Editing an antibody Fv against a DUF2922 protein

The target is the DUF2922 domain-containing protein from Bacillus piscicola: MPEKTLEMRFVNEEKRIVTIRLPSPKENITSQEVSAAMDELLTHSVFSGSASVLASKEGARIVSRAVDPIPLS

The starting Fv, with its heavy chain (HC) and light chain (LC) each numbered sequentially: VH: EVQLVESGGGLVQPGGSLRLSCAASGYTLGAPILNWVRQAPGKGLEWMGWIMYVLDLIIYADSVKGRFTFSLDTSKSTAYLQMNSLRAEDTAVYYCARPRHKERTAYWGQGTLVTVSS VL: DIQMTQSPSSLSASVGDRVTITCKASQNISKKLAWYQQKPGKAPKALIYSTNKLMSGVPYRFSGSGSGTDFTLTISSLQPEDFATYYCQQYYSNPRTFGQGTKVEIK

In silico complex, binder last:
Amino acid sequence: MPEKTLEMRFVNEEKRIVTIRLPSPKENITSQEVSAAMDELLTHSVFSGSASVLASKEGARIVSRAVDPIPLS
Amino acid sequence: EVQLVESGGGLVQPGGSLRLSCAASGYTLGAPILNWVRQAPGKGLEWMGWIMYVLDLIIYADSVKGRFTFSLDTSKSTAYLQMNSLRAEDTAVYYCARPRHKERTAYWGQGTLVTVSS
Amino acid sequence: DIQMTQSPSSLSASVGDRVTITCKASQNISKKLAWYQQKPGKAPKALIYSTNKLMSGVPYRFSGSGSGTDFTLTISSLQPEDFATYYCQQYYSNPRTFGQGTKVEIK
Repeated sequence: MPEKTLEMRFVNEEKRIVTIRLPSPKENITSQEVSAAMDELLTHSVFSGSASVLASKEGARIVSRAVDPIPLS
Repeated sequence: EVQLVESGGGLVQPGGSLRLSCAASGYTLGAPILNWVRQAPGKGLEWMGWIMYVLDLIIYADSVKGRFTFSLDTSKSTAYLQMNSLRAEDTAVYYCARPRHKERTAYWGQGTLVTVSS
Repeated sequence: DIQMTQSPSSLSASVGDRVTITCKASQNISKKLAWYQQKPGKAPKALIYSTNKLMSGVPYRFSGSGSGTDFTLTISSLQPEDFATYYCQQYYSNPRTFGQGTKVEIK
């Protein structure tokens, strides 16, 4: 199965891009759900470890990674 | 008008388990963060963690990590707090609370009392 | 973790007094600070968010100020219904943390 990661991109108060990555997002997550979740994250600073305060949403994407191993024997 | 109603509190022996419910109305569960907060008798407020169901994001405070589990049933608009391996120091009034987007503050339920004693 | 320290832990005051409660964060929390009022047997009630923004329906005698690490809640003319315990809370980062509370009592 492909590995999927939800990437949510924000602009912080220093005008820099901050990307929050969540592995294995739920199947069938909608753009409306992601946008609403990003609004909640933006409003309430729910992630620890950010060096600065998030100011706005920049964008979001699902990144899929597939690995097809090549047998060596 | 967001409303939160906690239930399921009661008396339990040390080492026991209890499941609390937080029934929500006036908004759609999933994306909004739901906090759990407790207050021991005569003490201050202690944040226990939060859940955002739509992203499967759950954060627990260290004091409850591994013993307590947050979950949601969106079909019933109800959040659950499963408490295991309860200790006397877990005696408290338990609240669920949600930040209010427009005003960026929490809506609180009325609380439910959990007493852990022999 | 960000520690929130309130001062004083308790105070006695008369109706009409000006009351000031301070809250100090162990590191910069910008303006991500809320104030709550709690009466015995009741859930906390939010008064102020974002340091100085009053919740709807909160009397104007309540005000907040500060930024960074030092914050203040002021009640300009204490009323009988204001005798309660007050908590600050940072929501800048997880874990979210509360001050230990300040009990305002009748003198």

All structures and binding changes here are computed predictions, and none has been checked by measurement.

Variant 1 edits the starting design, which is the first reference. HC A31 rests on target A36, HC L57 lies against target L22 and F47, and LC Y92 grazes target S45, S50 and V53. What do HC A31R, HC L57T and LC Y92F do together?

Result: The variant is predicted to bind far more weakly and is dropped. Its placement on the target is uncertain. Arginine may crowd the target helix, or threonine may cover the hydrophobic patch poorly, but the edits cannot be judged separately.

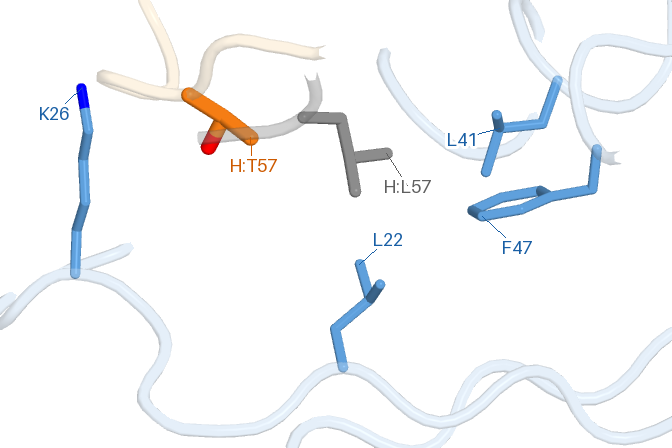
HC L57T, laid onto the reference pose near target L22, L41 and F47, with the old side chain gray, the new one orange and target residues blue. Only one of the repeated predictions is pictured each time, with dashes for its possible hydrogen bonds; the description keeps to bonds found in a majority of the models.

HC I33 contacts target E40 and V46, and its backbone hydrogen-bonds to E40. LC N94 hydrogen-bonds to target S48 and the V46 backbone, while HC L57 meets target L22 and F47. How does variant 2 fare with HC I33V, HC L57I and LC N94L?

Result: It underperforms in silico, and the reference stays. The new contacts cannot be modelled reliably, though a leucine side chain cannot hydrogen-bond as asparagine does, which may contribute.

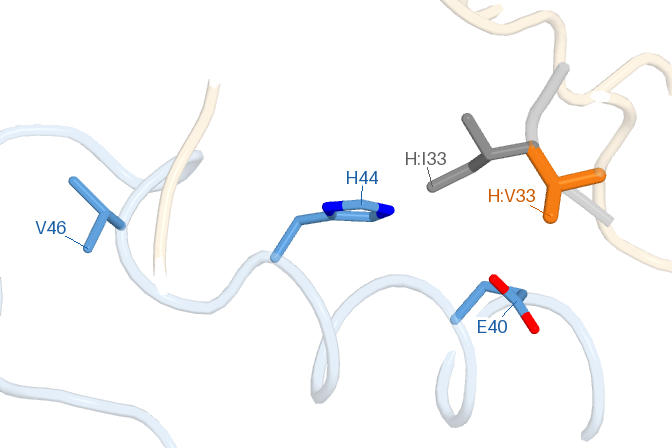
HC I33V with target E40, H44 and V46.

LC Y91 only brushes target T43, H44 and S45. What happens in variant 3, with LC Y91L alone?

Result: Predicted binding is about the same, and the edit is not kept. Leucine brushes the same residues, suggesting that the ring matters little here. Nearby changes may offset each other: HC K102, for example, gains a salt bridge to target D39 but approaches the like charge of target K57.

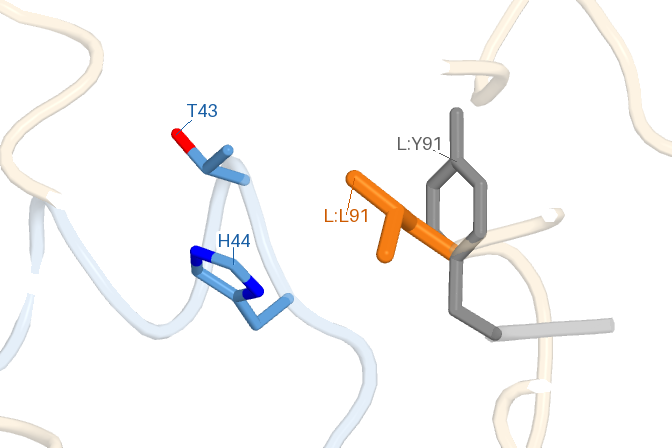
LC Y91L beside target T43 and H44.

HC L55 nestles among target M8, L22 and A37, and LC Y92 skims target S45, S50 and V53. What follows from HC L55N and LC Y92L in variant 4?

Result: The predicted effect is strongly negative, so both are discarded. No dependable binding geometry emerges. Polar asparagine plausibly suits these nonpolar neighbours poorly, although the LC edit may share the blame.

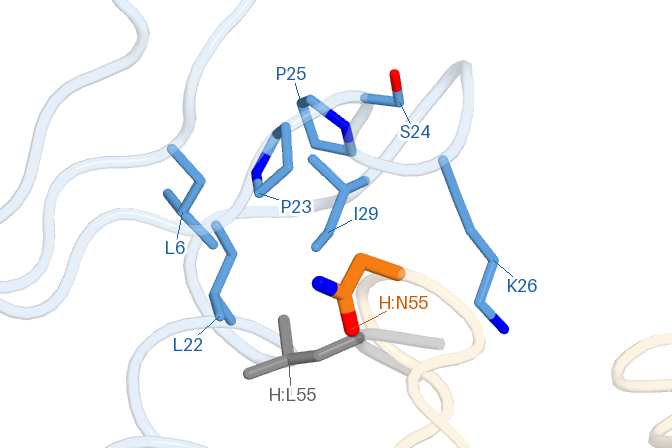
HC L55N near target L6, L22, K26 and I29.

Variant 5 also replaces the HC leucine touching target M8, L22 and A37, along with the LC tyrosine bordering target T43 to S45. How do HC L55Y and LC Y91F compare with the reference?

Result: The pair is expected to hurt and is set aside. Its contacts are uncertain. Since LC position 91 tolerates leucine, suspicion falls on the new HC tyrosine, which may be too bulky.

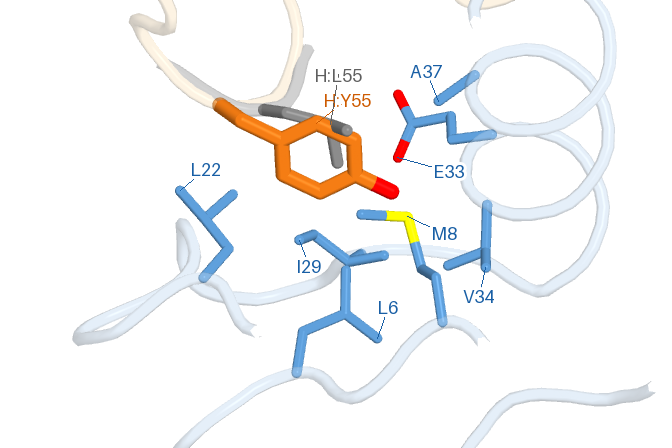
HC L55Y among target M8, L22, I29 and A37.

HC Y53 makes glancing contact with target K26, in the same CDR-H2 loop that puts HC L55 against target M8, L22 and A37. What does variant 6 show with HC Y53N and HC L55H?

Result: These edits are predicted to impair binding severely, and neither is kept. The complex cannot be placed with confidence. A need for an aliphatic side chain at HC position 55 would fit all three replacements, though none is tested alone.

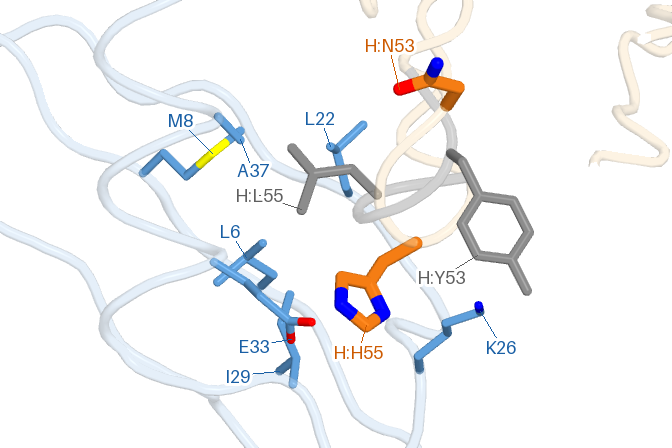
HC L55H and HC Y53N with target M8, L22, K26 and A37.

Variant 7 swaps the leucine facing target L22 and F47 for its isomer. What does HC L57I do by itself?

Result: Weaker binding is predicted, so leucine stays. There is no trustworthy pose to inspect, but the isomers share size and hydrophobic character, which points to shape: isoleucine branches closer to the backbone. This edit could also account for the outcome of variant 2.

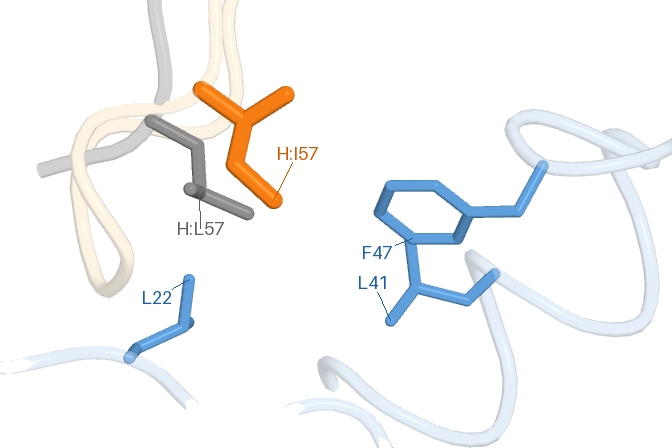
HC L57I facing target L22, L41 and F47.

HC I33, in CDR-H1, lies against target E40 and V46 and bonds to E40 through its backbone. How does variant 8, HC I33H, turn out?

Result: It underperforms in silico by a wide margin and is rejected. Although its contacts are unresolved, the rigid, polar ring probably fits poorly in a space that holds a branched aliphatic group.

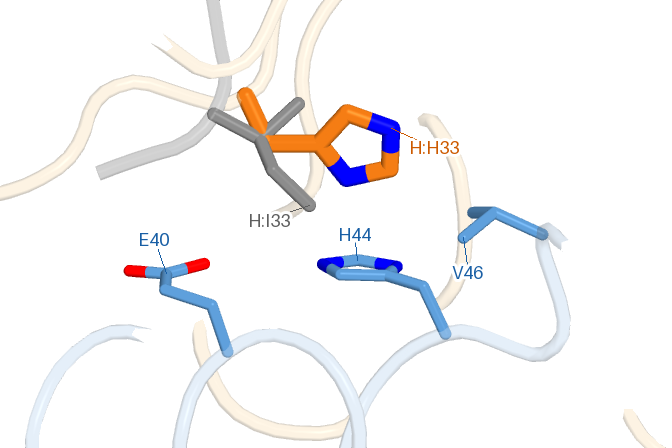
HC I33H beside target E40, H44 and V46.

LC R96, in CDR-L3, hydrogen-bonds to the backbone of target H44. What is the effect of LC R96K in variant 9?

Result: Predicted binding is essentially unchanged, and the reference stands. Lysine bonds to the backbone of target S45 instead, while HC R104 gains a hydrogen bond to target H44 and the LC Y91 backbone gains one to target S45. Either donor seems able to engage this loop.

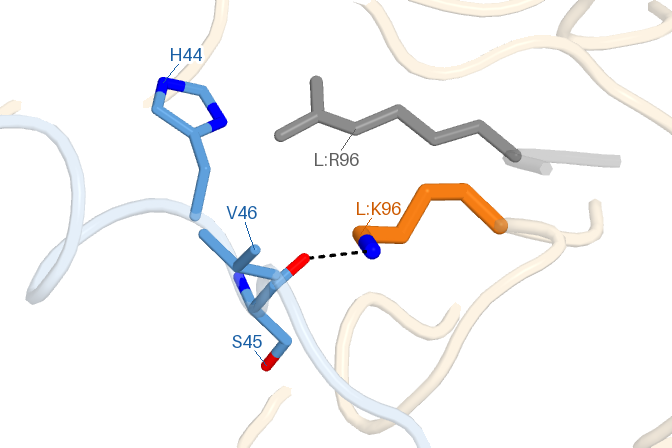
LC R96K with target H44, S45 and V46.

HC Y53 just reaches target K26, and HC L57 covers target L22 and F47. What comes of HC Y53M and HC L57Y in variant 10?

Result: The predicted effect is negative, and the edits are dropped. With no settled pose the cause is open, but a poorly fitting ring would agree with the apparent shape sensitivity of HC position 57.

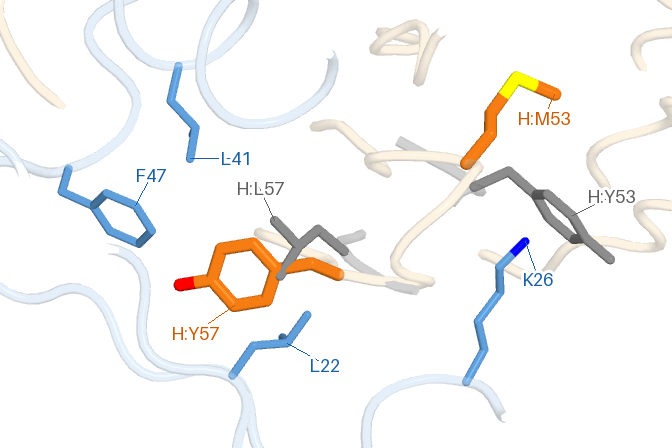
HC L57Y and HC Y53M near target L22, K26, L41 and F47.

HC V54 presses against target I29 and E33, whereas LC S93 scarcely meets target S48. How does variant 11 respond to HC V54Q and LC S93P?

Result: It is predicted to bind much more weakly and is not pursued. Its position on the target is unclear. Glutamine may spoil a compact nonpolar contact, proline may distort CDR-L3, or both.

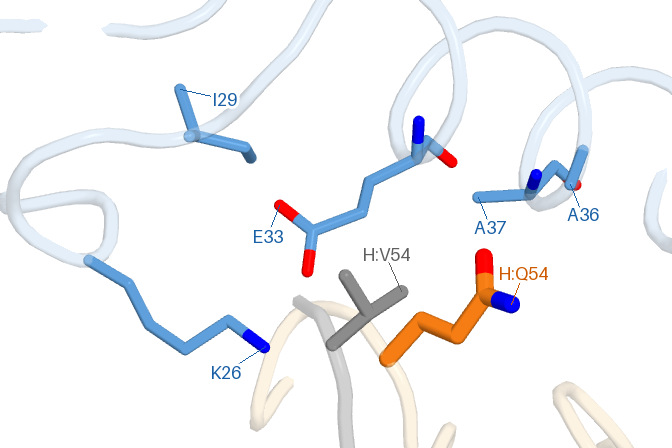
HC V54Q near target I29, E33 and A37.

HC D56 lightly touches target K26, HC L57 contacts target L22 and F47, and LC N94 hydrogen-bonds to target V46 and S48. What do HC D56W, HC L57F and LC N94D do in variant 12?

Result: They are predicted to impair binding, leaving the starting design as the reference. No reliable contacts are available to explain this. Replacing the HC leucine is again a suspect, as is putting a negative charge beside the target backbone.

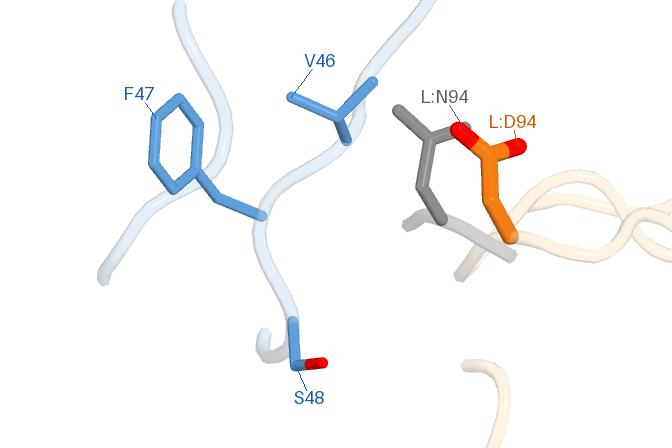
LC N94D with target V46, F47 and S48.

HC P99, in CDR-H3, sits against target H44. What happens with HC P99M in variant 13?

Result: The variant outperforms the reference in silico and takes its place. Methionine only grazes target E40, so the contacts do not explain the gain. Removing proline may help by freeing the loop and supplying a backbone NH.

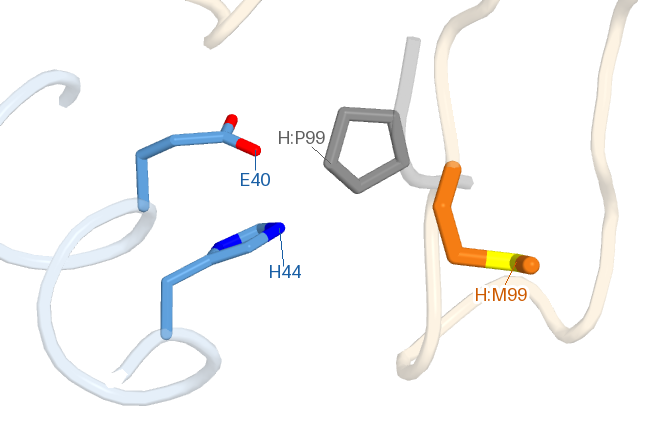
HC P99M beside target E40 and H44.

In this reference, HC H101 rests on target T43, and LC N94 hydrogen-bonds to the backbone of target S45 and V46. How does variant 14 fare with HC H101Y and LC N94Y?

Result: It is predicted to bind more tightly and becomes the reference. LC Y94 both lies against target V46 and bonds to its backbone, while HC Y101 merely skims target H44. HC D56 gains contact with target K26, and LC Y92 trades a hydrogen bond with target S50 for one with G49. The added packing at LC position 94 may help, but neither edit is isolated.

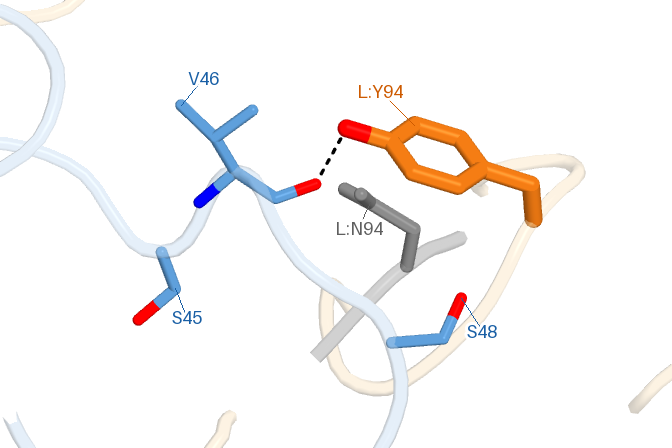
LC N94Y with target S45, V46 and S48.

HC G30 has no lasting target contact, HC I33 holds target E40 and V46, and LC R96 now bonds to the backbone of target S45. What follows from HC G30L, HC I33V and LC R96Y in variant 15?

Result: The combination is expected to hurt, so variant 14 remains the reference. HC L30 reaches target Q32, E33 and A36, and the pose shifts. HC V33 touches target E40 and H44 without the backbone bond to E40, and HC D56 loses its salt bridge to target K26. LC Y96 keeps the bond to target S45. Perhaps the added leucine pushes the Fv out of position.

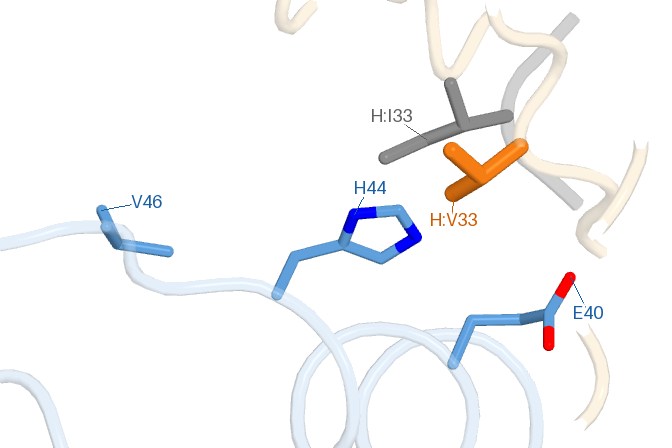
HC I33V near target E40, H44 and V46.

The reference has HC I33 against target E40 and V46, the HC M99 backbone hydrogen-bonded to target H44, and LC Y91 against target S45. What does variant 16 show with HC I33R, HC M99L and LC Y91H?

Result: The predicted effect is sharply negative, and nothing is kept. HC R33 forms a salt bridge with target E40 and hydrogen bonds to T43 and H44. However, HC L99 hardly reaches target H44, LC H91 has no steady contact, and LC Y92 and Y94 lose bonds to target G49 and V46, respectively. Accommodating a large charged residue may cost more than its new bonds return.

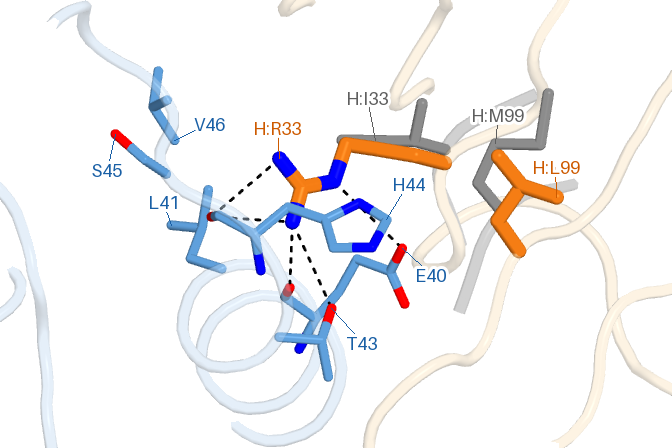
HC I33R and HC M99L with target E40, T43, H44 and V46.

LC S30 makes no steady contact, LC Y94 touches and bonds to target V46, and LC R96 bonds to the backbone of target S45. How does variant 17 turn out with LC S30Y, LC Y94Q and LC R96Y?

Result: The set is predicted to improve binding and is carried forward. LC Y30 reaches target V53, and LC Q94 meets target S48 while pairing backbone to backbone with F47. LC Y96 lies on target H44 and S45, keeping the S45 bond. Broader coverage of this loop may outweigh the losses, which include a salt bridge from HC R98 to target E40.

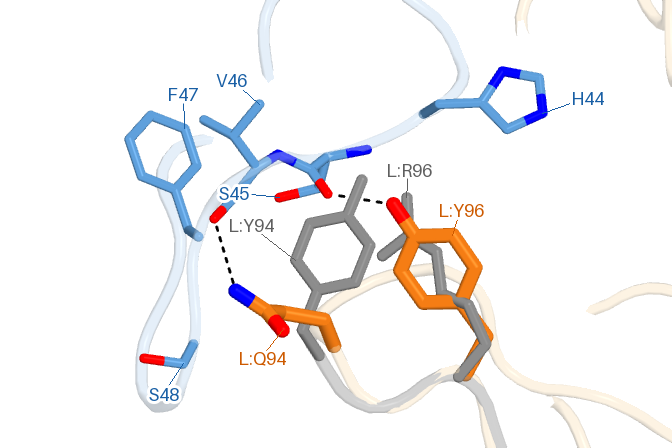
LC Y94Q and LC R96Y along target H44 to S48, with the old binder laid onto the new pose.

HC A31 touches target A36, HC I33 now contacts target E40 and H44, and LC K32 grazes target L42 and V53. What do HC A31V, HC I33V and LC K32R do in variant 18?

Result: Tighter binding is predicted, and all three are kept. HC V31 spans target E33, A36 and A37, and HC V33 retains the backbone bond to target E40 and the contact with H44. LC R32 hydrogen-bonds to the backbone of target L42 and T43 and leans on V53. The added contacts plausibly explain the gain. HC I33V also appears in two losing variants, so its own effect is unknown.

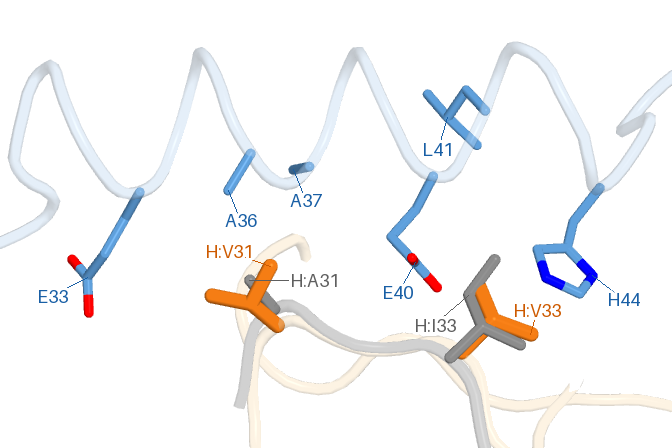
HC A31V and HC I33V with target E33, A36, A37, E40 and H44.

Variant 18 is the best design overall and is predicted to bind far more tightly than the start. It carries HC A31V, I33V, P99M and H101Y, with LC S30Y, K32R, N94Q and R96Y.

The final sequence: VH: EVQLVESGGGLVQPGGSLRLSCAASGYTLGVPVLNWVRQAPGKGLEWMGWIMYVLDLIIYADSVKGRFTFSLDTSKSTAYLQMNSLRAEDTAVYYCARMRYKERTAYWGQGTLVTVSS VL: DIQMTQSPSSLSASVGDRVTITCKASQNIYKRLAWYQQKPGKAPKALIYSTNKLMSGVPYRFSGSGSGTDFTLTISSLQPEDFATYYCQQYYSQPYTFGQGTKVEIK

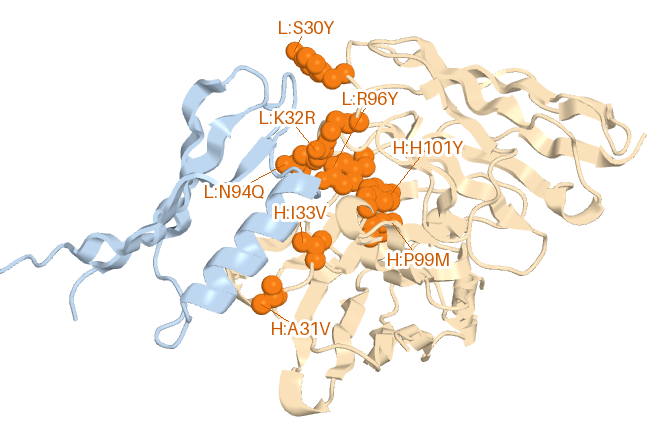
The final complex, with the target pale blue, the binder pale orange and side chains that differ from the start as orange spheres.

Against this target, the predictions favor a hydrophobic CDR-H2 face. HC W50, M52, V54, L55 and L57 cover a surface that includes target M8, L22, I29, A37, L41 and V46, with HC D56 pairing with target K26 alongside. The evidence for leucine is most direct at HC position 57, while that for HC L55 and V54 comes from combined edits. Along the target helix, compact aliphatic residues suit HC positions 31 and 33, the latter bonding to target E40 through its backbone. Methionine is favored over proline at HC position 99.

On the light chain, the predictions favor pairing close packing with hydrogen bonds to the target backbone between L42 and A51. LC R32, Y92, Q94 and Y96 do both, and LC Y30 covers target V53, though their separate contributions are untested. The changes to avoid appear to be large polar or charged residues at HC position 33, polar or aromatic replacements for the CDR-H2 leucines, and even a shift in branching at HC position 57.